The target is a DUF1292 domain-containing protein from Anaerosolibacter.

Target sequence: MKINKIREIEYLEESVEVTLDVEFDKDFTNRWELADPYILAVYTKGDDNCLDYVELLEQGMIVHGYEMNEDEMQQVSDFLDQYHVKEKIENGYKS

Starting antibody Fv, with heavy (HC) and light (LC) chains each numbered sequentially: VH: EVQLVESGGGLVQPGGSLRLSCAASGFLRKLYYISWVRQAPGKGLEWVSVIFHREKTKYADSVKGRFTISRHNSKNTLYLQMNSLRAEDTAVYYCARMGTREDVWGQGTTVTVSS VL: DIVMTQSPSFLSASVGDRVTITCRASQGIGKYVAWYQQKPGKAPKLLIYAAGQLKSGVPSRFSGSGSGTEFTLTISSLQPEDFATYYCQQALAGVPLTFGQGTKLEIK

Here is the predicted structure of the unmutated complex.
């Protein structure tokens, strides 16, 4: 799994949604029949603005039977930290 | 604990309208992948509609153009607006989160379309 | 829409029997099949996801197999609580999540 960039940050009433462009190798893509995969990371809106959950989506739907392992979850967390996503959310996407 | 509760069912005449509600509790905000599924008396399950990420929607051919799925994030509520109702729309309507390793179903709400 | 065709529609069996229910998709759907159990007056419950993966808490006498267009649900030793209606569902992302017609399993 390779995370390329932030696709979009959407500010909602009680949460912030971050979509990430992701690439998988051909064997993984074929095994899971992926055509338009992306990662959805959801932050809760509140004092801490914490990362609530992360999912792999295919055309906007949960990939049936897929579950991110600890290494994949850490990759997502590290990417979000590297790009200061929590700070951007607190500041309304200024930095 | 995650729960879904349907409401808004009732008796309505052919050509009438009804709006069903699906209230979610214990879910995280932005509840995507929730479907409406119906079951006519003595019949099998029929998938009706789903809402995807970014408000993308899909409908069964039998309800396209008549039914509209929507959600209200601040209320953790999903809606099914049903217009131009027909006798064949008579069913128990469930809302369900599907497509994961876990499923969550409501208890269902009954819609009866009869003159 | 992807049509899911189950067989048989009705099955009569005794406690202890091995039963098999099949589901055929109108086009290839990989391993994206779920199996549900429904008892009268109740909402359905998930048994099997991704064609062969057992949901947590489901007894090991239930198993699923298949890929592409042909899928099976097997109960290795039928128990009294297994008399119910069973549905397959295609779960391929990006298309309607259609159900099979159902298989009613009754006690002989």
């Amino acid at each position: 799994m390779k995370i390329n960039k932030i696709r979009e940050i959407e500010y909602l009433e009680e949460s912030v949604e971050v979509t990430l462009d992701v690439e998988f190798d051909k064997d993984f893509t074929n095994r899971w029949e992926l055509a338009d995969p992306y990662i959805l990371a959801v932050y809760t809106k509140g004092d801490d603005n914490c990362l609530d959950y992360v999912e792999l989506l295919e055309q906007g739907m949960i990939v049936h039977g897929y579950e991110m392992n600890e290494d994949e979850m850490q990759q997502v967390s590290d990417f979000l930290d590297q790009y200061h996503v929590k700070e951007k959310i607190e500041n309304g996407y200024k930095s | 604990e995650v729960q879904l509760v349907e409401s808004g069912g009732g008796l309505v005449q052919p050509g009438g309208s009804l709006r069903l509600s699906c209230a979610a509790s214990g879910f995280l905000r932005k509840l995507y992948y929730i479907s409406w599924v119906r079951q006519a008396p003595g019949k099998g399950l029929e998938w009706v509609s789903v809402i995807f990420h970014r408000e993308k929607t899909k409908y069964a051919d039998s309800v396209k153009g008549r039914f509209t799925i929507s959600r209200h994030n601040s209320k953790n509520t999903l809606y099914l607006q049903m217009n131009s109702l027909r006798a064949e729309d008579t069913a128990v309507y469930y809302c369900a989160r599907m497509g994961t390793r876990e499923d969550v179903w409501g208890q269902g709400t009954t819609v009866t379309v009869s003159s | 829409d992807i049509v899911m065709t189950q067989s048989p529609s009705f099955l009569s069996a005794s406690v202890g029997d091995r039963v098999t229910i099949t589901c055929r998709a109108s086009q290839g759907i990989g391993k994206y099949v779920a199996w549900y159990q429904q008892k009268p007056g109740k909402a359905p419950k998930l048994l099997i996801y991704a064609a062969g993966q057992l949901k947590s808490g489901v007894p090991s006498r239930f198993s699923g197999s298949g890929s592409g267009t042909e899928f099976t649900l097997t109960i290795s030793s039928l128990q009294p609580e297994d008399f119910a209606t069973y549905y397959c569902q295609q779960a391929l992302a990006g298309v309607p999540l259609t159900f099979g017609q159902g298989t009613k399993l009754e006690i002989k």

All structures and binding effects described here are computed, not measured.

Round 1 tests HC Leu28Tyr + LC Ala93Val. Leu28 has no stable contact, while Ala93 rests against target Glu58. The pair is predicted to be deleterious. No reliable pose emerges, so the loss cannot be traced to either substitution.

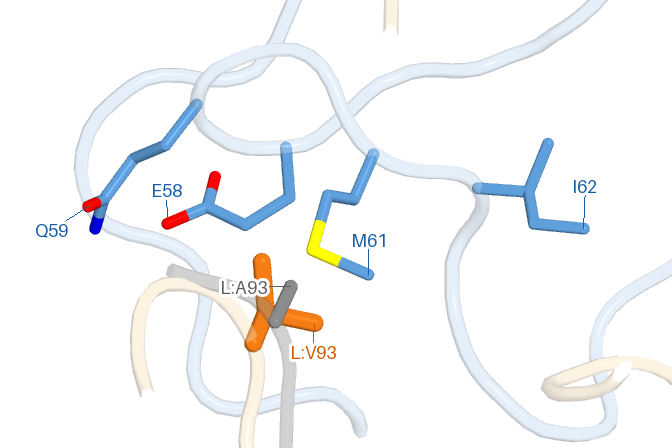
LC Ala93Val (old side chain gray, new orange) with target Glu58, Gln59, Met61 and Ile62 (blue). These views use one predicted model apiece and draw its polar contacts as dashes; the text counts only contacts that most of the models share.

Round 2, HC Tyr32Asn, replaces a ring that lies against target Glu17 and hydrogen-bonds to it. The variant is a poorer predicted binder. Its placement is uncertain, but a small amide may be unable to fill the space of an aromatic ring.

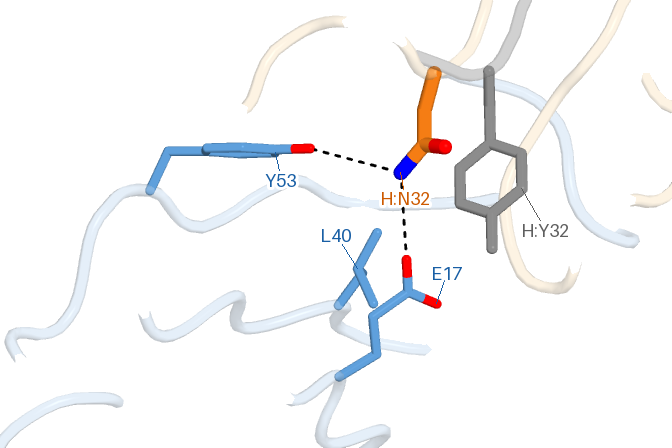
HC Tyr32Asn with target Glu17, Leu40 and Tyr53.

Round 3 introduces HC Thr100Asp + LC Ala93Pro, at positions touching target Ile62 and Glu58, respectively. The modelled interface improves, and this variant replaces the starting design as the template. Both contacts persist, Asp100 adds target His64, and Pro93 adds target Met61, although the LC Ala50 backbone loses its hydrogen bond to His64. Broader packing plausibly explains the gain, but neither substitution is tested alone.

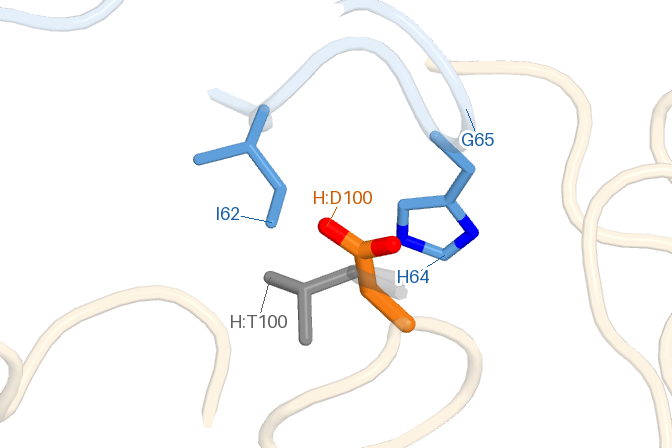
HC Thr100Asp with target Ile62, His64 and Gly65.

Round 4 makes HC His53Arg. The histidine nestles among target Tyr38, Leu40, Leu57 and Gly60, hydrogen-bonds to Glu17 and Tyr38, and pairs its backbone with that of Gly60. A large predicted loss follows, with no dependable pose. The site probably suits a compact, hydrogen-bonding ring better than a long cation, despite the nearby acid.

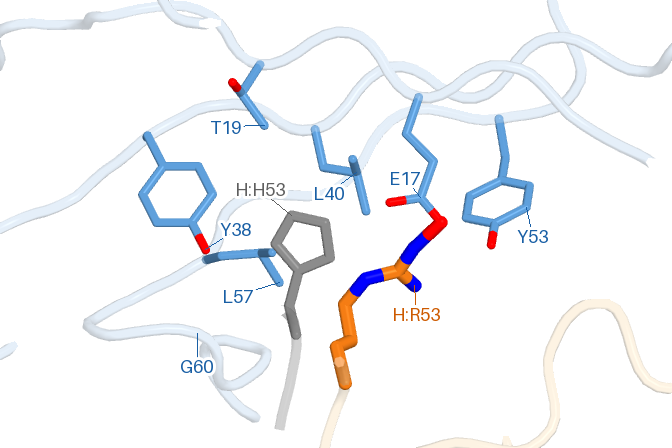
HC His53Arg with target Glu17, Tyr38, Leu40, Leu57 and Gly60.

Round 5 combines HC Tyr33Trp + LC Ile29Val + LC Tyr32Phe. HC Tyr33 contacts target Leu57, Gly60, Met61 and Ile62, and LC Ile29 grazes target Glu33. LC Tyr32 lies against target Trp32, Val63 and His64 and hydrogen-bonds to the Trp32 backbone. The combination is predicted to be damaging. The new tryptophan keeps only Leu57 and Ile62, the valine has no stable contact, and the phenylalanine loses both interactions with Trp32. Either aromatic change could account for the result.

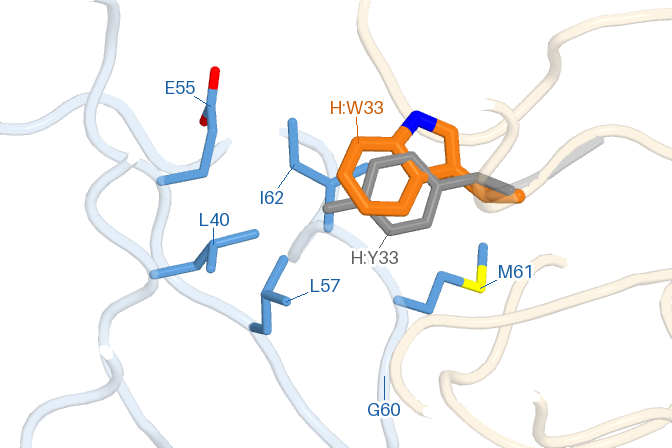
HC Tyr33Trp with target Leu57, Gly60, Met61 and Ile62.

Round 6 tests HC Lys30Val + HC Tyr32His + LC Gly28Leu. Lys30 touches target Tyr53 and forms a salt bridge with Glu55, Tyr32 engages target Glu17, and Gly28 brushes target Glu33. The set is predicted to be neutral and is not kept. Val30 now meets target Glu17, His32 meets target Leu40, and Leu28 has no lasting partner. HC Arg97 takes over the salt bridge to Glu55, perhaps compensating for the missing lysine.

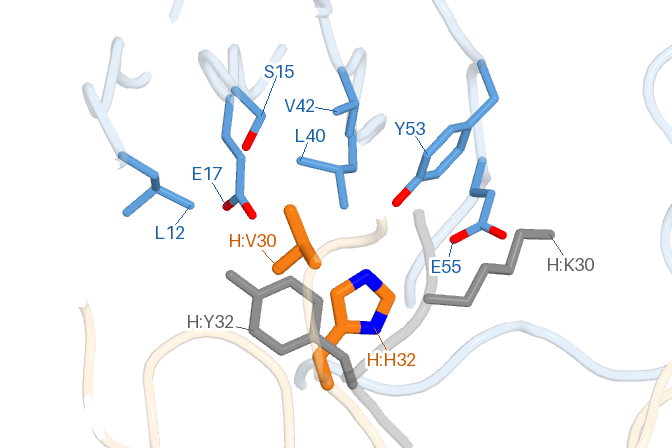
HC Lys30Val + HC Tyr32His with target Glu17, Leu40, Tyr53 and Glu55.

In round 7, HC Phe52Asn replaces a ring lying over target Gly60 and Met61. The modelled interface deteriorates sharply, and no pose can be assigned with confidence. This glycine and methionine surface probably needs a broad, nonpolar partner.

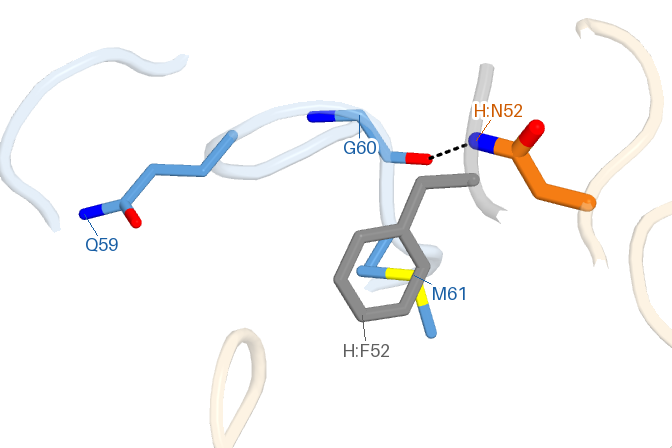
HC Phe52Asn with target Gln59, Gly60 and Met61.

Round 8 makes HC Phe52Asn + HC Met98Pro + LC Tyr32Phe. Phe52 covers target Gly60 and Met61, Met98 skims target His64, and Tyr32 engages target Trp32, Val63 and His64. The variant is a much poorer predicted binder and cannot be placed reliably. Phe52Asn could suffice to explain this, given round 7, so the other effects remain unresolved.

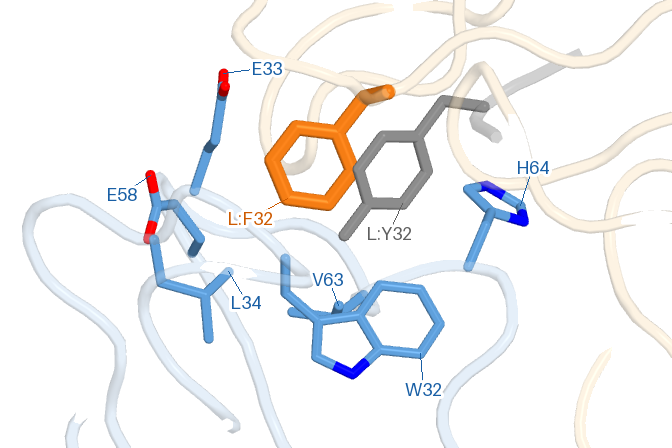
LC Tyr32Phe with target Trp32, Glu33, Val63 and His64.

Round 9 introduces HC Arg29Met + HC Phe52Asp + LC Ile29Val. Arg29 forms a salt bridge with target Asp52 and meets Tyr53 through packing and a backbone hydrogen bond. Phe52 covers target Gly60 and Met61, and Ile29 grazes target Glu33. The set is predicted to be strongly deleterious, and its pose is unresolved. Losing the salt bridge or the ring may be responsible, as may adding a carboxylate against an acidic target.

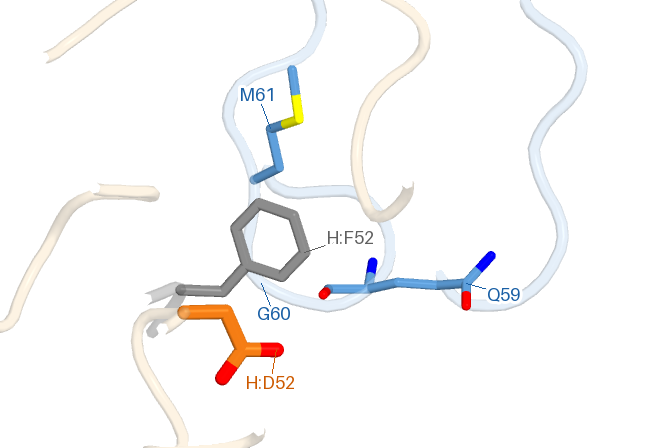
HC Phe52Asp, superposed on the template's pose, with target Gln59, Gly60 and Met61.

Round 10 combines HC Lys30Arg + HC Leu31Arg + LC Gln53Lys. Lys30 contacts target Tyr53 and Glu55, whereas the other two lack stable partners. The result is a predicted gain and becomes the template. Arg30 forms salt bridges with target Glu10 and Glu17, touches Leu12, and makes a backbone hydrogen bond to Tyr53. Arg31 takes up the target Glu55 salt bridge and lies against Tyr53 and Ile62, while LC Lys53 reaches target Gly65. HC Tyr33 trades packing against target Leu57 for a hydrogen bond to His64. Pairing more of the target's carboxylates likely helps, though the three contributions cannot be separated.

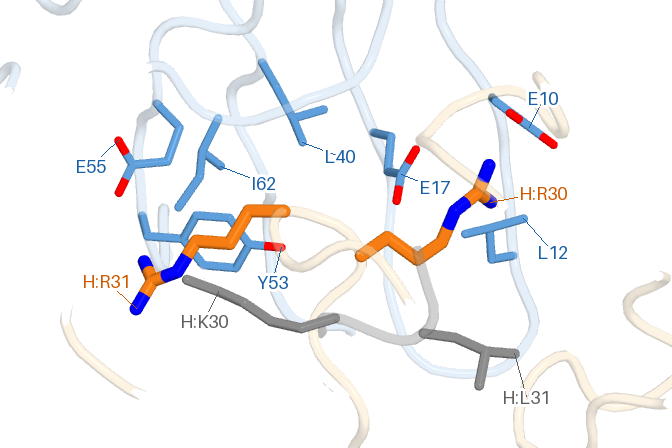
HC Lys30Arg + HC Leu31Arg, with the previous binder superposed on the new pose, near target Glu10, Glu17, Tyr53 and Glu55.

Round 11, HC Phe27His, changes a ring that rests on target Glu14. The substitution is predicted to be tolerated without benefit, and the template stands. His27 only brushes target Asp52, while HC Arg31 gains a backbone hydrogen bond to target Tyr53. The Glu14 contact appears dispensable.

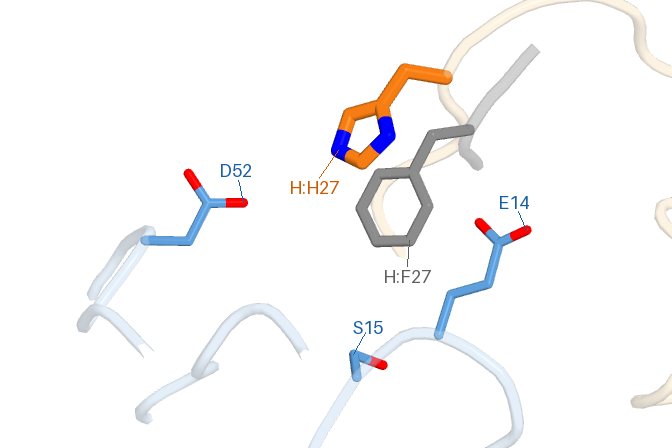
HC Phe27His with target Glu14, Ser15 and Asp52.

Round 12 tests LC Tyr32Leu, at the tyrosine that spans target Trp32, Val63 and His64 and hydrogen-bonds to the Trp32 backbone. The predicted loss is large. Leucine retains only His64, and HC Phe27, Arg31 and Tyr33 lose, respectively, their packing with target Glu14, salt bridge to Glu55 and hydrogen bond to His64. The tyrosine's ring and hydroxyl may therefore help seat both chains.

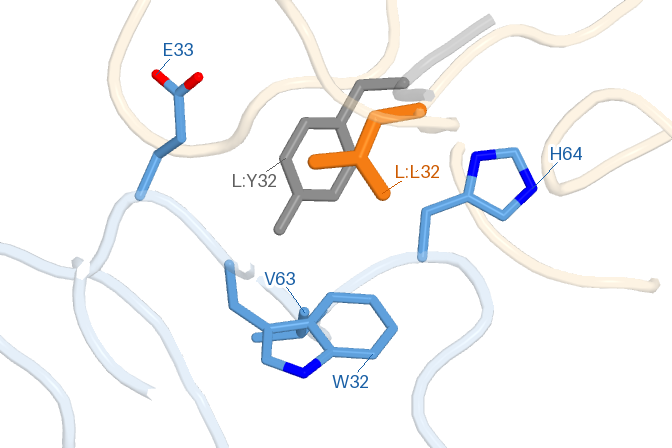
LC Tyr32Leu with target Trp32, Glu33, Val63 and His64.

In round 13, HC Tyr33Arg replaces a residue that touches target Met61 and His64 and hydrogen-bonds to the latter. The modelled interface deteriorates. Arg33 merely grazes target Ile62, and LC Pro93 leaves Met61. LC Ala50 regains its backbone bond to His64, and LC Lys53 exchanges packing against target Gly65 for a bond to its backbone. Together with round 5, this suggests that tyrosine fits here better than a longer or bulkier residue.

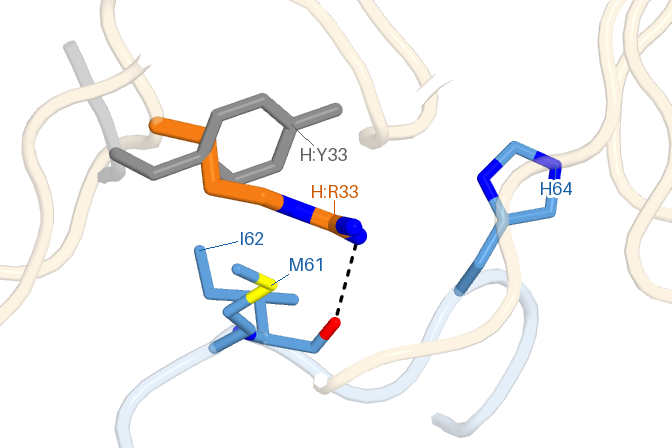
HC Tyr33Arg with target Met61, Ile62 and His64.

Round 14 makes HC Met98Gln, at a position with no stable target contact in the current template. It is predicted to be beneficial and is carried forward. Gln98 has no stable contact either, so the contacts do not explain the gain.

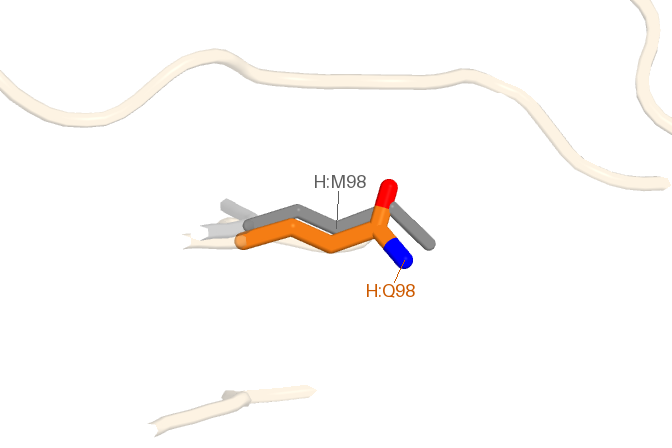
HC Met98Gln, with no target residue near enough to draw.

Round 15, HC Arg29Val, replaces the arginine that pairs with target Asp52 and lies against Tyr53. The change is predicted to be severely damaging, and no trustworthy pose results. Valine presumably lacks the charge and reach that this position needs.

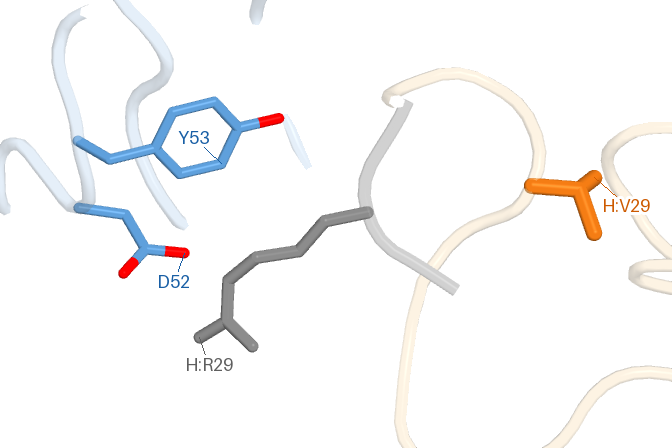
HC Arg29Val, superposed on the template's pose, with target Asp52 and Tyr53.

Round 16 combines HC Arg31Tyr + LC Tyr49His + LC Leu97Thr. Arg31 engages target Tyr53 and Glu55, Tyr49 skims target Gly65, and Leu97 rests on target Met61. The variant is a far poorer predicted binder. Tyr31 touches target Leu40 and Tyr53 but forfeits the Glu55 salt bridge, His49 remains marginal, and Thr97 scarcely reaches Met61. HC Arg30 loses packing with target Glu17 and HC Lys56 releases target Gln59, although LC Lys53 gains a bond to the Gly65 backbone. Lost charge pairing and reduced nonpolar contact may both contribute.

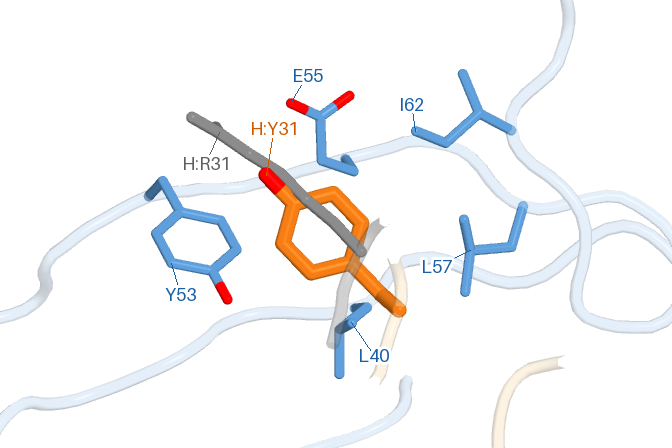
HC Arg31Tyr with target Leu40, Tyr53 and Glu55.

The best design is the round 14 template, carrying HC Lys30Arg + Leu31Arg + Met98Gln + Thr100Asp and LC Gln53Lys + Ala93Pro. It is a far better predicted binder than the start, and its interface is modelled with moderate confidence.

Final sequence: VH: EVQLVESGGGLVQPGGSLRLSCAASGFLRRRYYISWVRQAPGKGLEWVSVIFHREKTKYADSVKGRFTISRHNSKNTLYLQMNSLRAEDTAVYYCARQGDREDVWGQGTTVTVSS VL: DIVMTQSPSFLSASVGDRVTITCRASQGIGKYVAWYQQKPGKAPKLLIYAAGKLKSGVPSRFSGSGSGTEFTLTISSLQPEDFATYYCQQALPGVPLTFGQGTKLEIK

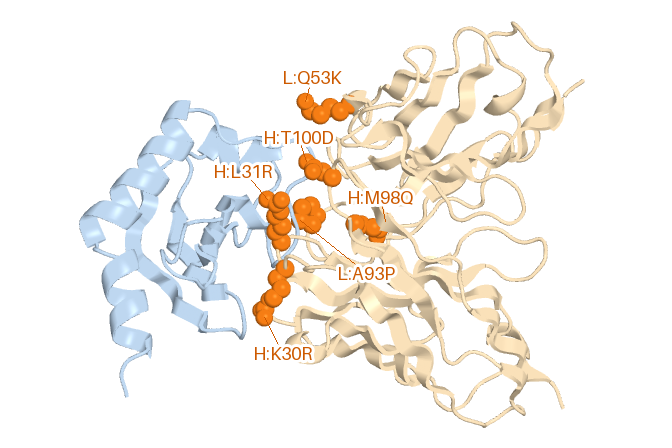
The final complex, with the target pale blue, the binder pale orange and the substituted side chains as orange spheres.

The predictions favor long, basic side chains facing this target's carboxylates: HC Arg29 for Asp52, HC Arg30 for Glu10 and Glu17, and HC Arg31 for Glu55. HC Arg54 and Arg101 likewise pair with target Glu8 and Glu67, but are never varied. Around the target loop from Gly60 to His64, the models favor specific rings, namely HC Tyr33, Phe52 and His53, and LC Tyr32, which also bonds to the target Trp32 backbone. LC Pro93 and Leu97 supply nonpolar contact with target Met61, and HC Asp100 meets target Ile62, His64 and the Gly65 backbone, though these three positions are tested only in combinations. HC Gln98 is favored for reasons that remain unclear.

The predictions argue against shortening and neutralizing HC Arg29, placing small polar residues at HC 32 or 52, or replacing LC Tyr32 with leucine. Positive charge is not favored everywhere on this acidic target: arginine appears useful where it reaches a carboxylate, but is a predicted loss where it displaces the ring at HC 33 or 53.